The target was the minor tail protein of Timquatrovirus, with the sequence: MNADDYTFGIRYEWLPDPDADPDDPANWREWVVPAATLAEAEGWLGAVAPAQADNPYVRGFGIVYSPKITWRPWPPGGD

The starting antibody Fv, with each chain numbered sequentially, was: VH: EVQLQQSGAELVKPGASVKLSCTASGFILTDDDMHWVKQRPEQGLEWIGRIDPGNGNTKYDPKFQGKATITADTSSNTAYLQLSSLTSEDTAVYYCAREGYEIYWGQGTTLTVSS VL: DIVLTQSQKFMSTSVGDRVSVTCKASQNVALMLAWYQQKPGQSPKALIYSAFPRQSGVPDRFTGSGSGTDFTLTISNVQSEDLAEYFCQQLFLEPLTFGGGTKLEIK

Structure prediction before any mutation:
Amino acid sequence: MNADDYTFGIRYEWLPDPDADPDDPANWREWVVPAATLAEAEGWLGAVAPAQADNPYVRGFGIVYSPKITWRPWPPGGD
Amino acid sequence: EVQLQQSGAELVKPGASVKLSCTASGFILTDDDMHWVKQRPEQGLEWIGRIDPGNGNTKYDPKFQGKATITADTSSNTAYLQLSSLTSEDTAVYYCAREGYEIYWGQGTTLTVSS
Amino acid sequence: DIVLTQSQKFMSTSVGDRVSVTCKASQNVALMLAWYQQKPGQSPKALIYSAFPRQSGVPDRFTGSGSGTDFTLTISNVQSEDLAEYFCQQLFLEPLTFGGGTKLEIK
Repeated sequence: MNADDYTFGIRYEWLPDPDADPDDPANWREWVVPAATLAEAEGWLGAVAPAQADNPYVRGFGIVYSPKITWRPWPPGGD
Repeated sequence: EVQLQQSGAELVKPGASVKLSCTASGFILTDDDMHWVKQRPEQGLEWIGRIDPGNGNTKYDPKFQGKATITADTSSNTAYLQLSSLTSEDTAVYYCAREGYEIYWGQGTTLTVSS
Repeated sequence: DIVLTQSQKFMSTSVGDRVSVTCKASQNVALMLAWYQQKPGQSPKALIYSAFPRQSGVPDRFTGSGSGTDFTLTISNVQSEDLAEYFCQQLFLEPLTFGGGTKLEIK
């Protein structure tokens, strides 16, 4: 896996409406905070997630990644 | 590109109602919550409320409960803010904003309530 | 309601300087803190949309830092076009709330 081919970030969920039922998964929102590198994402996660461990309005901290967008000519090449 | 285009300035009399609009382009309205914000020069920015256009669920700051009604029309990709029983305190610039990962604001609509 | 306090209402700086705008939340908002720039006669423009990441098109001289209750927007190498008011907003718990703003003047 070549890390330069991917975008990294930290992901978590939070419950923005304090009056909403926390047991209904539809009330939770997902957030991704993109980072420039895997090392930066790991540093952020280590700094933030332990401080939020007892926060009932946030959950699910973890590292996420996605392939970087690349443009390809149309039509696609033959295979 | 994401754009939010708001309706034009309104001059209205006290006691009337007004309905402001915010039309989205570059995204489907149901993807993210749509928010409304009031700005007066000495009062700063005040969150009015939001709508989840996918299910119609709304939430309001208690200060605007009964004053503001937020709706959305997914077929026209447009969110609305209705303000009722207008007073001089409702004179302000009103913004819509899209809160996804990135945050986009409309250009604002000036409402003037004057007898 | 979560109160956001921007303790400095006015700041004055010079082109090329480094300035920091602070925002303190009355309770923990995790990373859910955005920073906005509003130039005279314009709508707010997002700079930072969850404590750290820059909105698309925002120069890298704008950086966000902090978490929990204490947040900072740092402008490195201040430019004349950075004359604006800067606001924080918490996006963590409804009702969403804004800081009172910090006006940056360039001398």

All structures and binding effects here were computed, and experiments would be needed to confirm them.

The first mutant was heavy K59S, in CDR-H2. The starting parent had no reliable pose, so the lysine had no known partners. With this mutation, predicted binding weakened. The mutant could not be placed reliably either, leaving the loss unexplained.

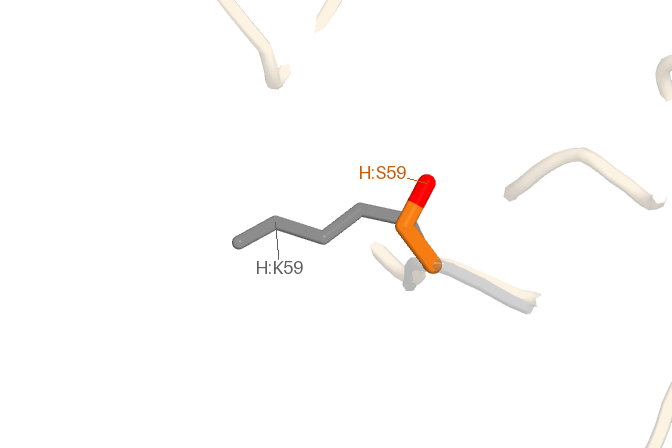
Heavy K59S, with the parent overlaid on the mutant's pose and no target residue nearby; close-ups show old side chains gray, new ones orange and target residues blue. In every panel, a dashed line is a polar contact in that particular model; the text goes by what most predictions agree on, which may be fewer bonds.

Next came heavy G100I + light L91S + light F92W, in the two CDR3 loops, again with no contacts to go on. Should these be adopted, the model suggested, the target would be held more weakly. The pose stayed uncertain, and the three effects could not be separated.

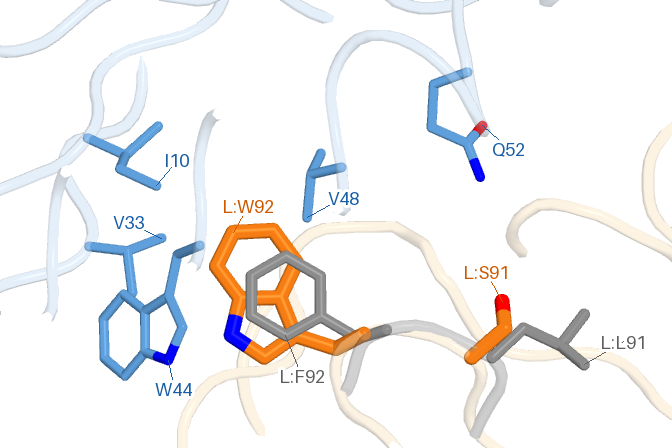
Light L91S + light F92W near target I10, V33, W44, V48 and Q52, with the parent overlaid on the mutant's pose.

Light F92W was then tried alone, enlarging an aromatic residue whose partners were unknown. Given this mutation, the antibody was predicted to bind worse. No dependable pose showed why, but tryptophan was evidently unfavorable even without the other two mutations.

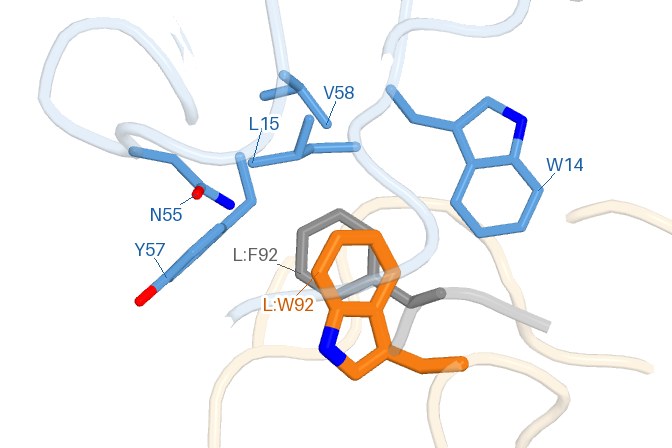
Light F92W near target W14, L15, N55, Y57 and V58.

Light S50I replaced a small polar CDR-L2 residue, also without assigned contacts, with a branched hydrophobic one. Applied to this parent, it was predicted to be detrimental. Again, no settled pose offered a reason.

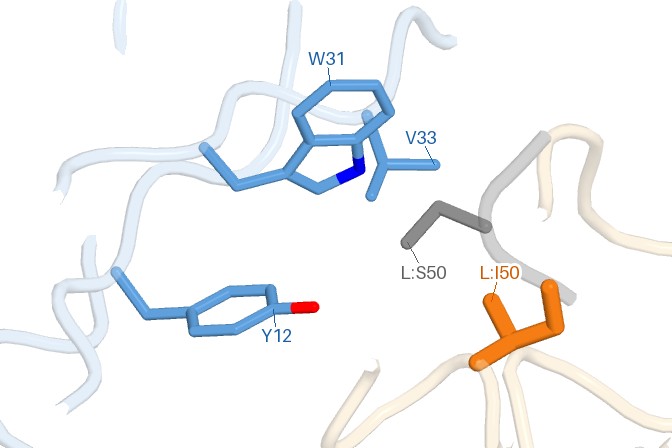
Light S50I near target Y12, W31 and V33.

Heavy Y101P removed a CDR-H3 tyrosine whose surroundings were equally uncertain. As a result, computed affinity increased. A credible pose appeared, with the proline against target W31. Proline restricts the backbone and may have shaped the loop to suit that indole ring, though shedding the bulky tyrosine could also have helped. This mutant became the parent.

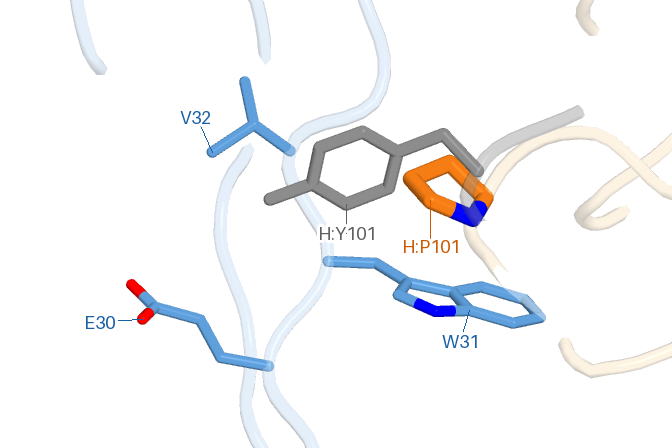
Heavy Y101P near target E30, W31 and V32.

In that parent, heavy D52 formed a salt bridge with target R29, light L31 lay against target Y12 and V48, and light S50 hydrogen-bonded to target Y12 and touched V33. With heavy D52A + light L31I + light S50I, predicted binding weakened sharply. The pose became unreliable. Removing a charge and a hydroxyl while reshaping a packed leucine offered several possible causes, none isolated here.

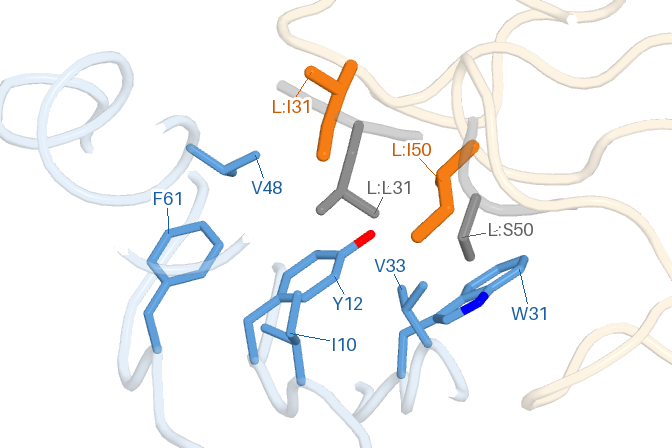
Light L31I + light S50I near target I10, Y12, W31, V33, V48 and F61.

Heavy G100N added a side chain where glycine only grazed target W31. Should it be adopted, the target was expected to be held about as tightly. Asparagine also just grazed the ring, apparently fitting without contributing much, and the parent was kept.

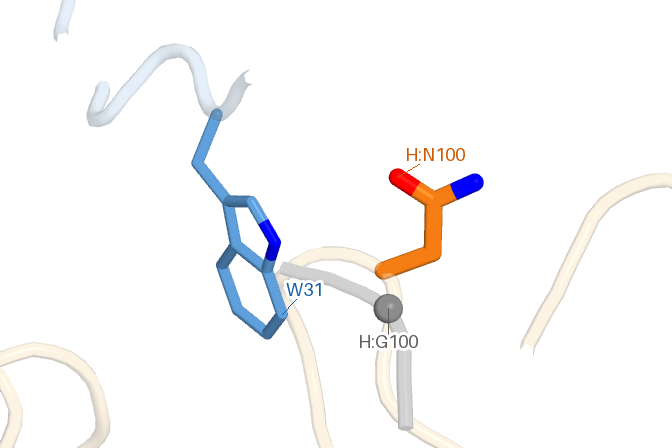
Heavy G100N beside target W31.

Heavy D32Y changed a CDR-H1 aspartate with no lasting target contact. Given the tyrosine, the antibody was predicted to bind worse. The new ring found no partner either, and light S50 lost touch with target V33. Any harm was probably indirect.

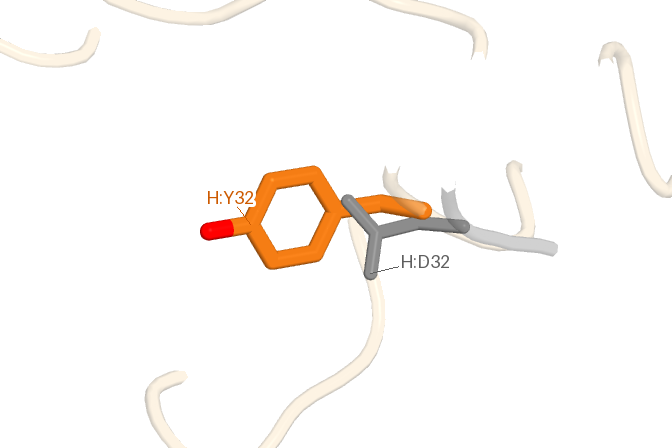
Heavy D32Y, with no target residue close enough to draw.

Heavy K59R altered a lysine that rested on target D17 and formed salt bridges with both D17 and D19. Applied to this parent, it was predicted to be strongly detrimental. No trustworthy pose remained. Arginine kept the positive charge, so this acidic loop probably also depended on lysine's reach and compact tip.

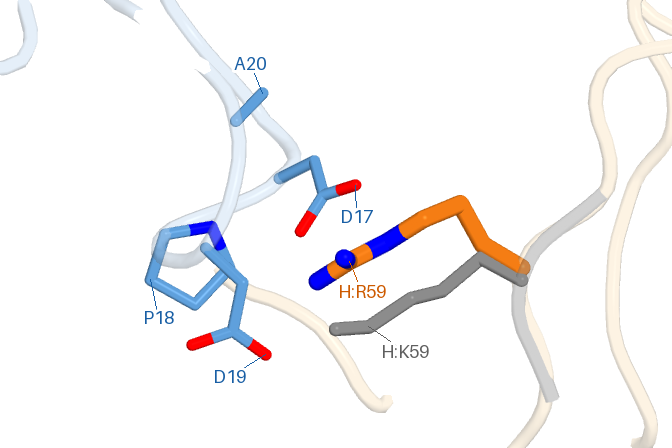
Heavy K59R, overlaid on the parent's pose, near target D17, P18, D19 and A20.

Heavy G100L returned to the glycine at the edge of target W31. As a result of this mutation, computed affinity decreased. Leucine did pack against the ring, as did light Y49, but heavy E99 and P101 lost their hold on it, and light S67 lost a hydrogen bond to the backbone of target A47. The hydrophobic side chain seemed to win its contact by displacing others.

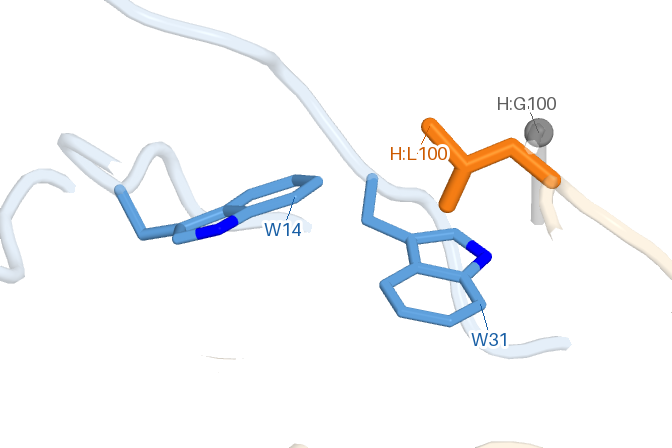
Heavy G100L near target W14 and W31.

Heavy L29I exchanged isomers at a CDR-H1 position that made no consistent contact. With it, predicted binding held about steady. Isoleucine likewise stayed clear of the target, and although light S50 slipped off target V33, that apparently mattered little. The parent was retained.

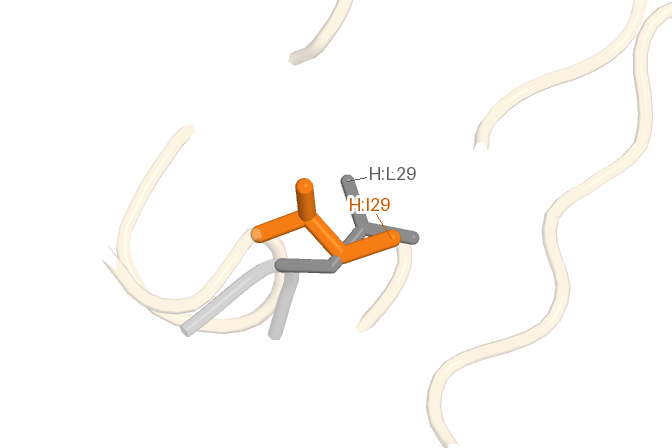
Heavy L29I, with no target residue within drawing range.

In heavy P101L + light Y49R + light F92N, the outgoing proline had packed against target W31, the framework tyrosine had brushed target P34, and the phenylalanine had lain on target Y57 and V58. Should this set be adopted, the target was expected to be held more weakly. The mutant had no dependable pose. Losing the proline's rigidity or the phenylalanine's hydrophobic surface was a plausible cause, but neither was tested alone.

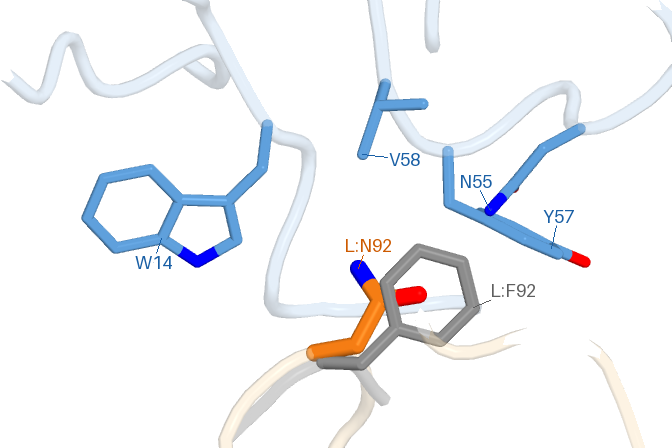
Light F92N near target W14, N55, Y57 and V58.

Heavy K59H revisited the lysine bridging target D17 and D19. Given histidine, the antibody was predicted to bind far worse. The pose again dissolved into uncertainty. Histidine is shorter and mostly uncharged at neutral pH, so it probably could not serve both aspartates. Serine, arginine and histidine had now all fared worse than lysine.

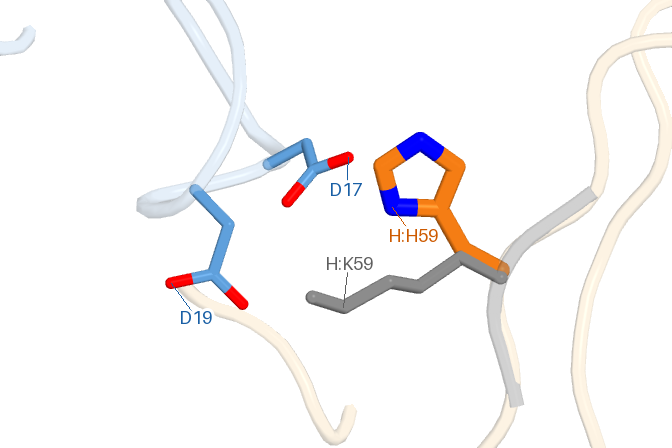
Heavy K59H, overlaid on the parent's pose, near target D17 and D19.

Heavy G100D put an acid in place of the glycine that skimmed target W31. Applied here, it was predicted to be roughly neutral. Aspartate hardly reached the ring and was not carried forward. Together with asparagine and leucine, it suggested that this position tolerated polar side chains better than a similarly sized hydrophobic one.

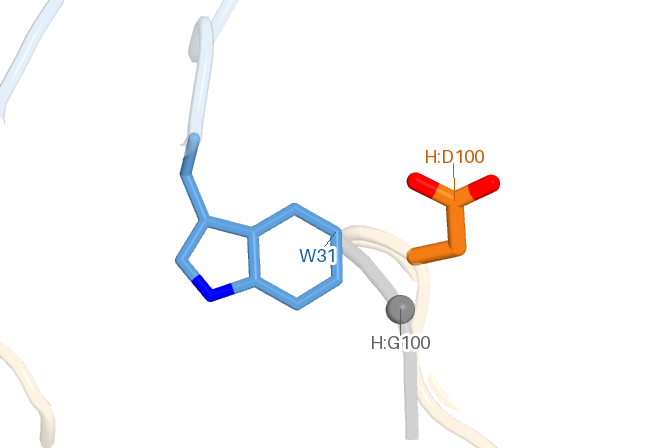
Heavy G100D beside target W31.

Heavy E99M replaced a CDR-H3 glutamate that leaned on target W31. As a result, computed affinity more or less held. Methionine made only a glancing contact, while light M32 gained contact with target W31 and light S50 lost target V33. These shifts may have canceled out, and the parent stayed.

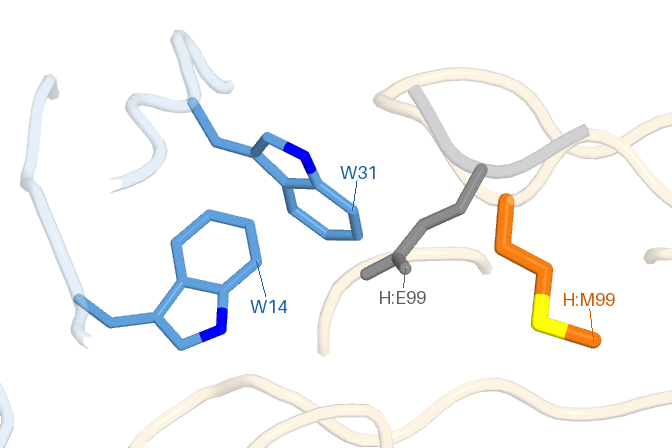
Heavy E99M near target W14 and W31.

Then came heavy G100N + light A30L + light F52T. The glycine had grazed target W31, the alanine had touched target Q52, and the phenylalanine had covered target W44 and V48. With these mutations, predicted binding improved. Light L30 reached target Y12, V48, Q52 and V58, light T52 kept only W44, and heavy N100 made no steady contact.

Nearby, light L31 traded target Y12 for I10 and V33, and light M32 gained target W31. The salt bridge from heavy R50 to target D17 was lost, as was the hydrogen bond from light N28 to target Q52. Since heavy G100N alone had been neutral, the light mutations probably mattered, perhaps because leucine filled a largely hydrophobic patch beyond alanine's reach, though neither was isolated. All three passed into the new parent.

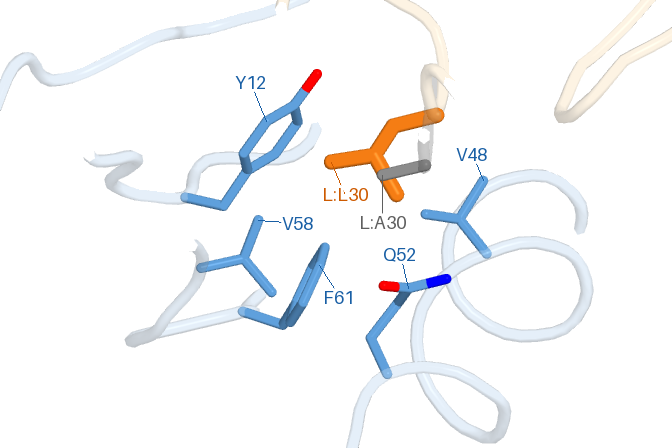
Light A30L near target Y12, V48, Q52, V58 and F61.

Heavy I103P changed a CDR-H3 residue with no stable target contact. Should it be adopted, the model indicated, the target would be held much more tightly. Proline made no stable contact either, but heavy N100 now hydrogen-bonded to the backbone of target E30 and packed against W31, and light L30 extended to target F61. Light L31 gave up target V33, and light P53 gave up target P34. The proline likely worked indirectly, setting the loop so that the asparagine could engage. This mutant became the parent.

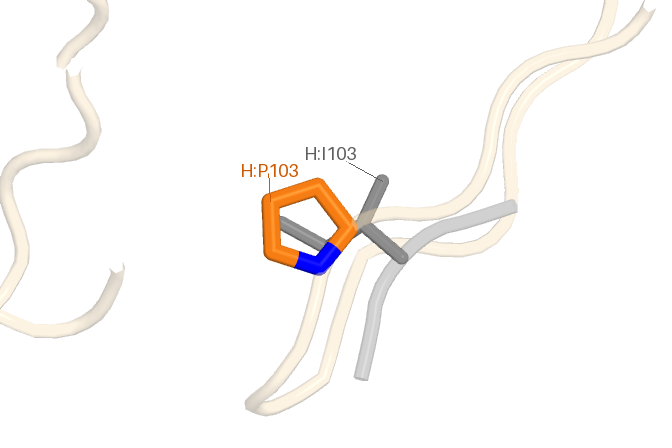
Heavy I103P, with no target residue near enough to show.

In light N28V + light S50R + light L91I, the outgoing asparagine had brushed target A51 and Q52, the serine had hydrogen-bonded to target W31 while packing against it and V33, and the leucine had also rested on W31. Given these mutations, the antibody was predicted to bind far worse. The pose shifted: light V28 met target A47, light R50 touched W31 without the hydrogen bond, and light I91 had no steady partner. Light L31 regained target V33 but lost V48, light L30 lost target F61, and heavy P101 left target W31. Disruption around that tryptophan was a likely cause, though no single mutation could be blamed.

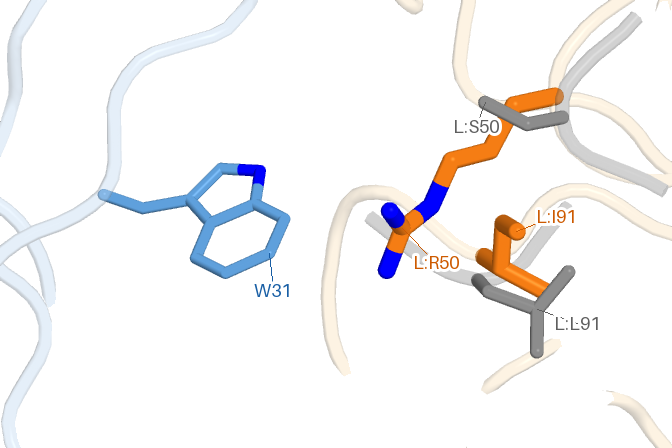
Light S50R + light L91I near target W31, with the parent overlaid on the mutant's pose.

The best design overall therefore carried heavy G100N + heavy Y101P + heavy I103P + light A30L + light F52T. It had a confident modeled interface and far better predicted binding than the start.

Its sequence was: VH: EVQLQQSGAELVKPGASVKLSCTASGFILTDDDMHWVKQRPEQGLEWIGRIDPGNGNTKYDPKFQGKATITADTSSNTAYLQLSSLTSEDTAVYYCARENPEPYWGQGTTLTVSS VL: DIVLTQSQKFMSTSVGDRVSVTCKASQNVLLMLAWYQQKPGQSPKALIYSATPRQSGVPDRFTGSGSGTDFTLTISNVQSEDLAEYFCQQLFLEPLTFGGGTKLEIK

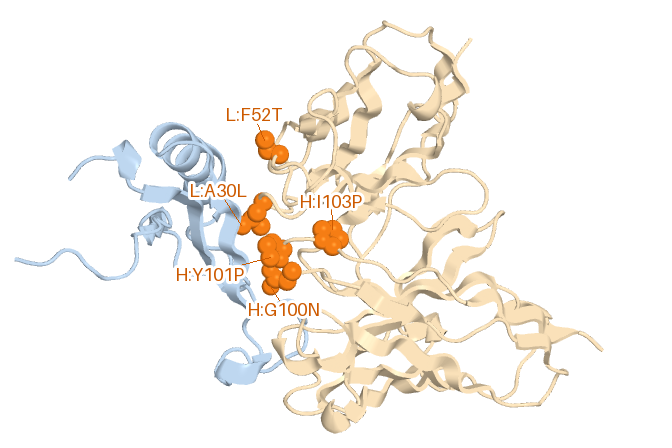
The final complex, with the target pale blue, the binder pale orange and side chains differing from the start as orange spheres.

For this target, the predictions favored a close fit around W31, supplied by heavy N100 and P101 and light M32, S50 and L91. That meant a polar side chain at heavy 100, a small hydrogen-bonding one at light 50, and prolines at heavy 101 and 103, probably to shape the loop. They also favored hydrophobic cover from the light chain: L30 and L31 over the patch around target Y12, W44 and V48, and F92 against target W14, Y57 and V58. Charge pairs completed the modeled interface, with heavy D33 and D52 on target R29 and, most clearly, lysine at heavy 59 on target D17 and D19.

The predictions argued against replacing that lysine, even with arginine, and against leucine at heavy 100, tyrosine at heavy 32, isoleucine at light 50 or tryptophan at light 92. Near target W31, added hydrophobic bulk appeared less useful than a well-positioned loop.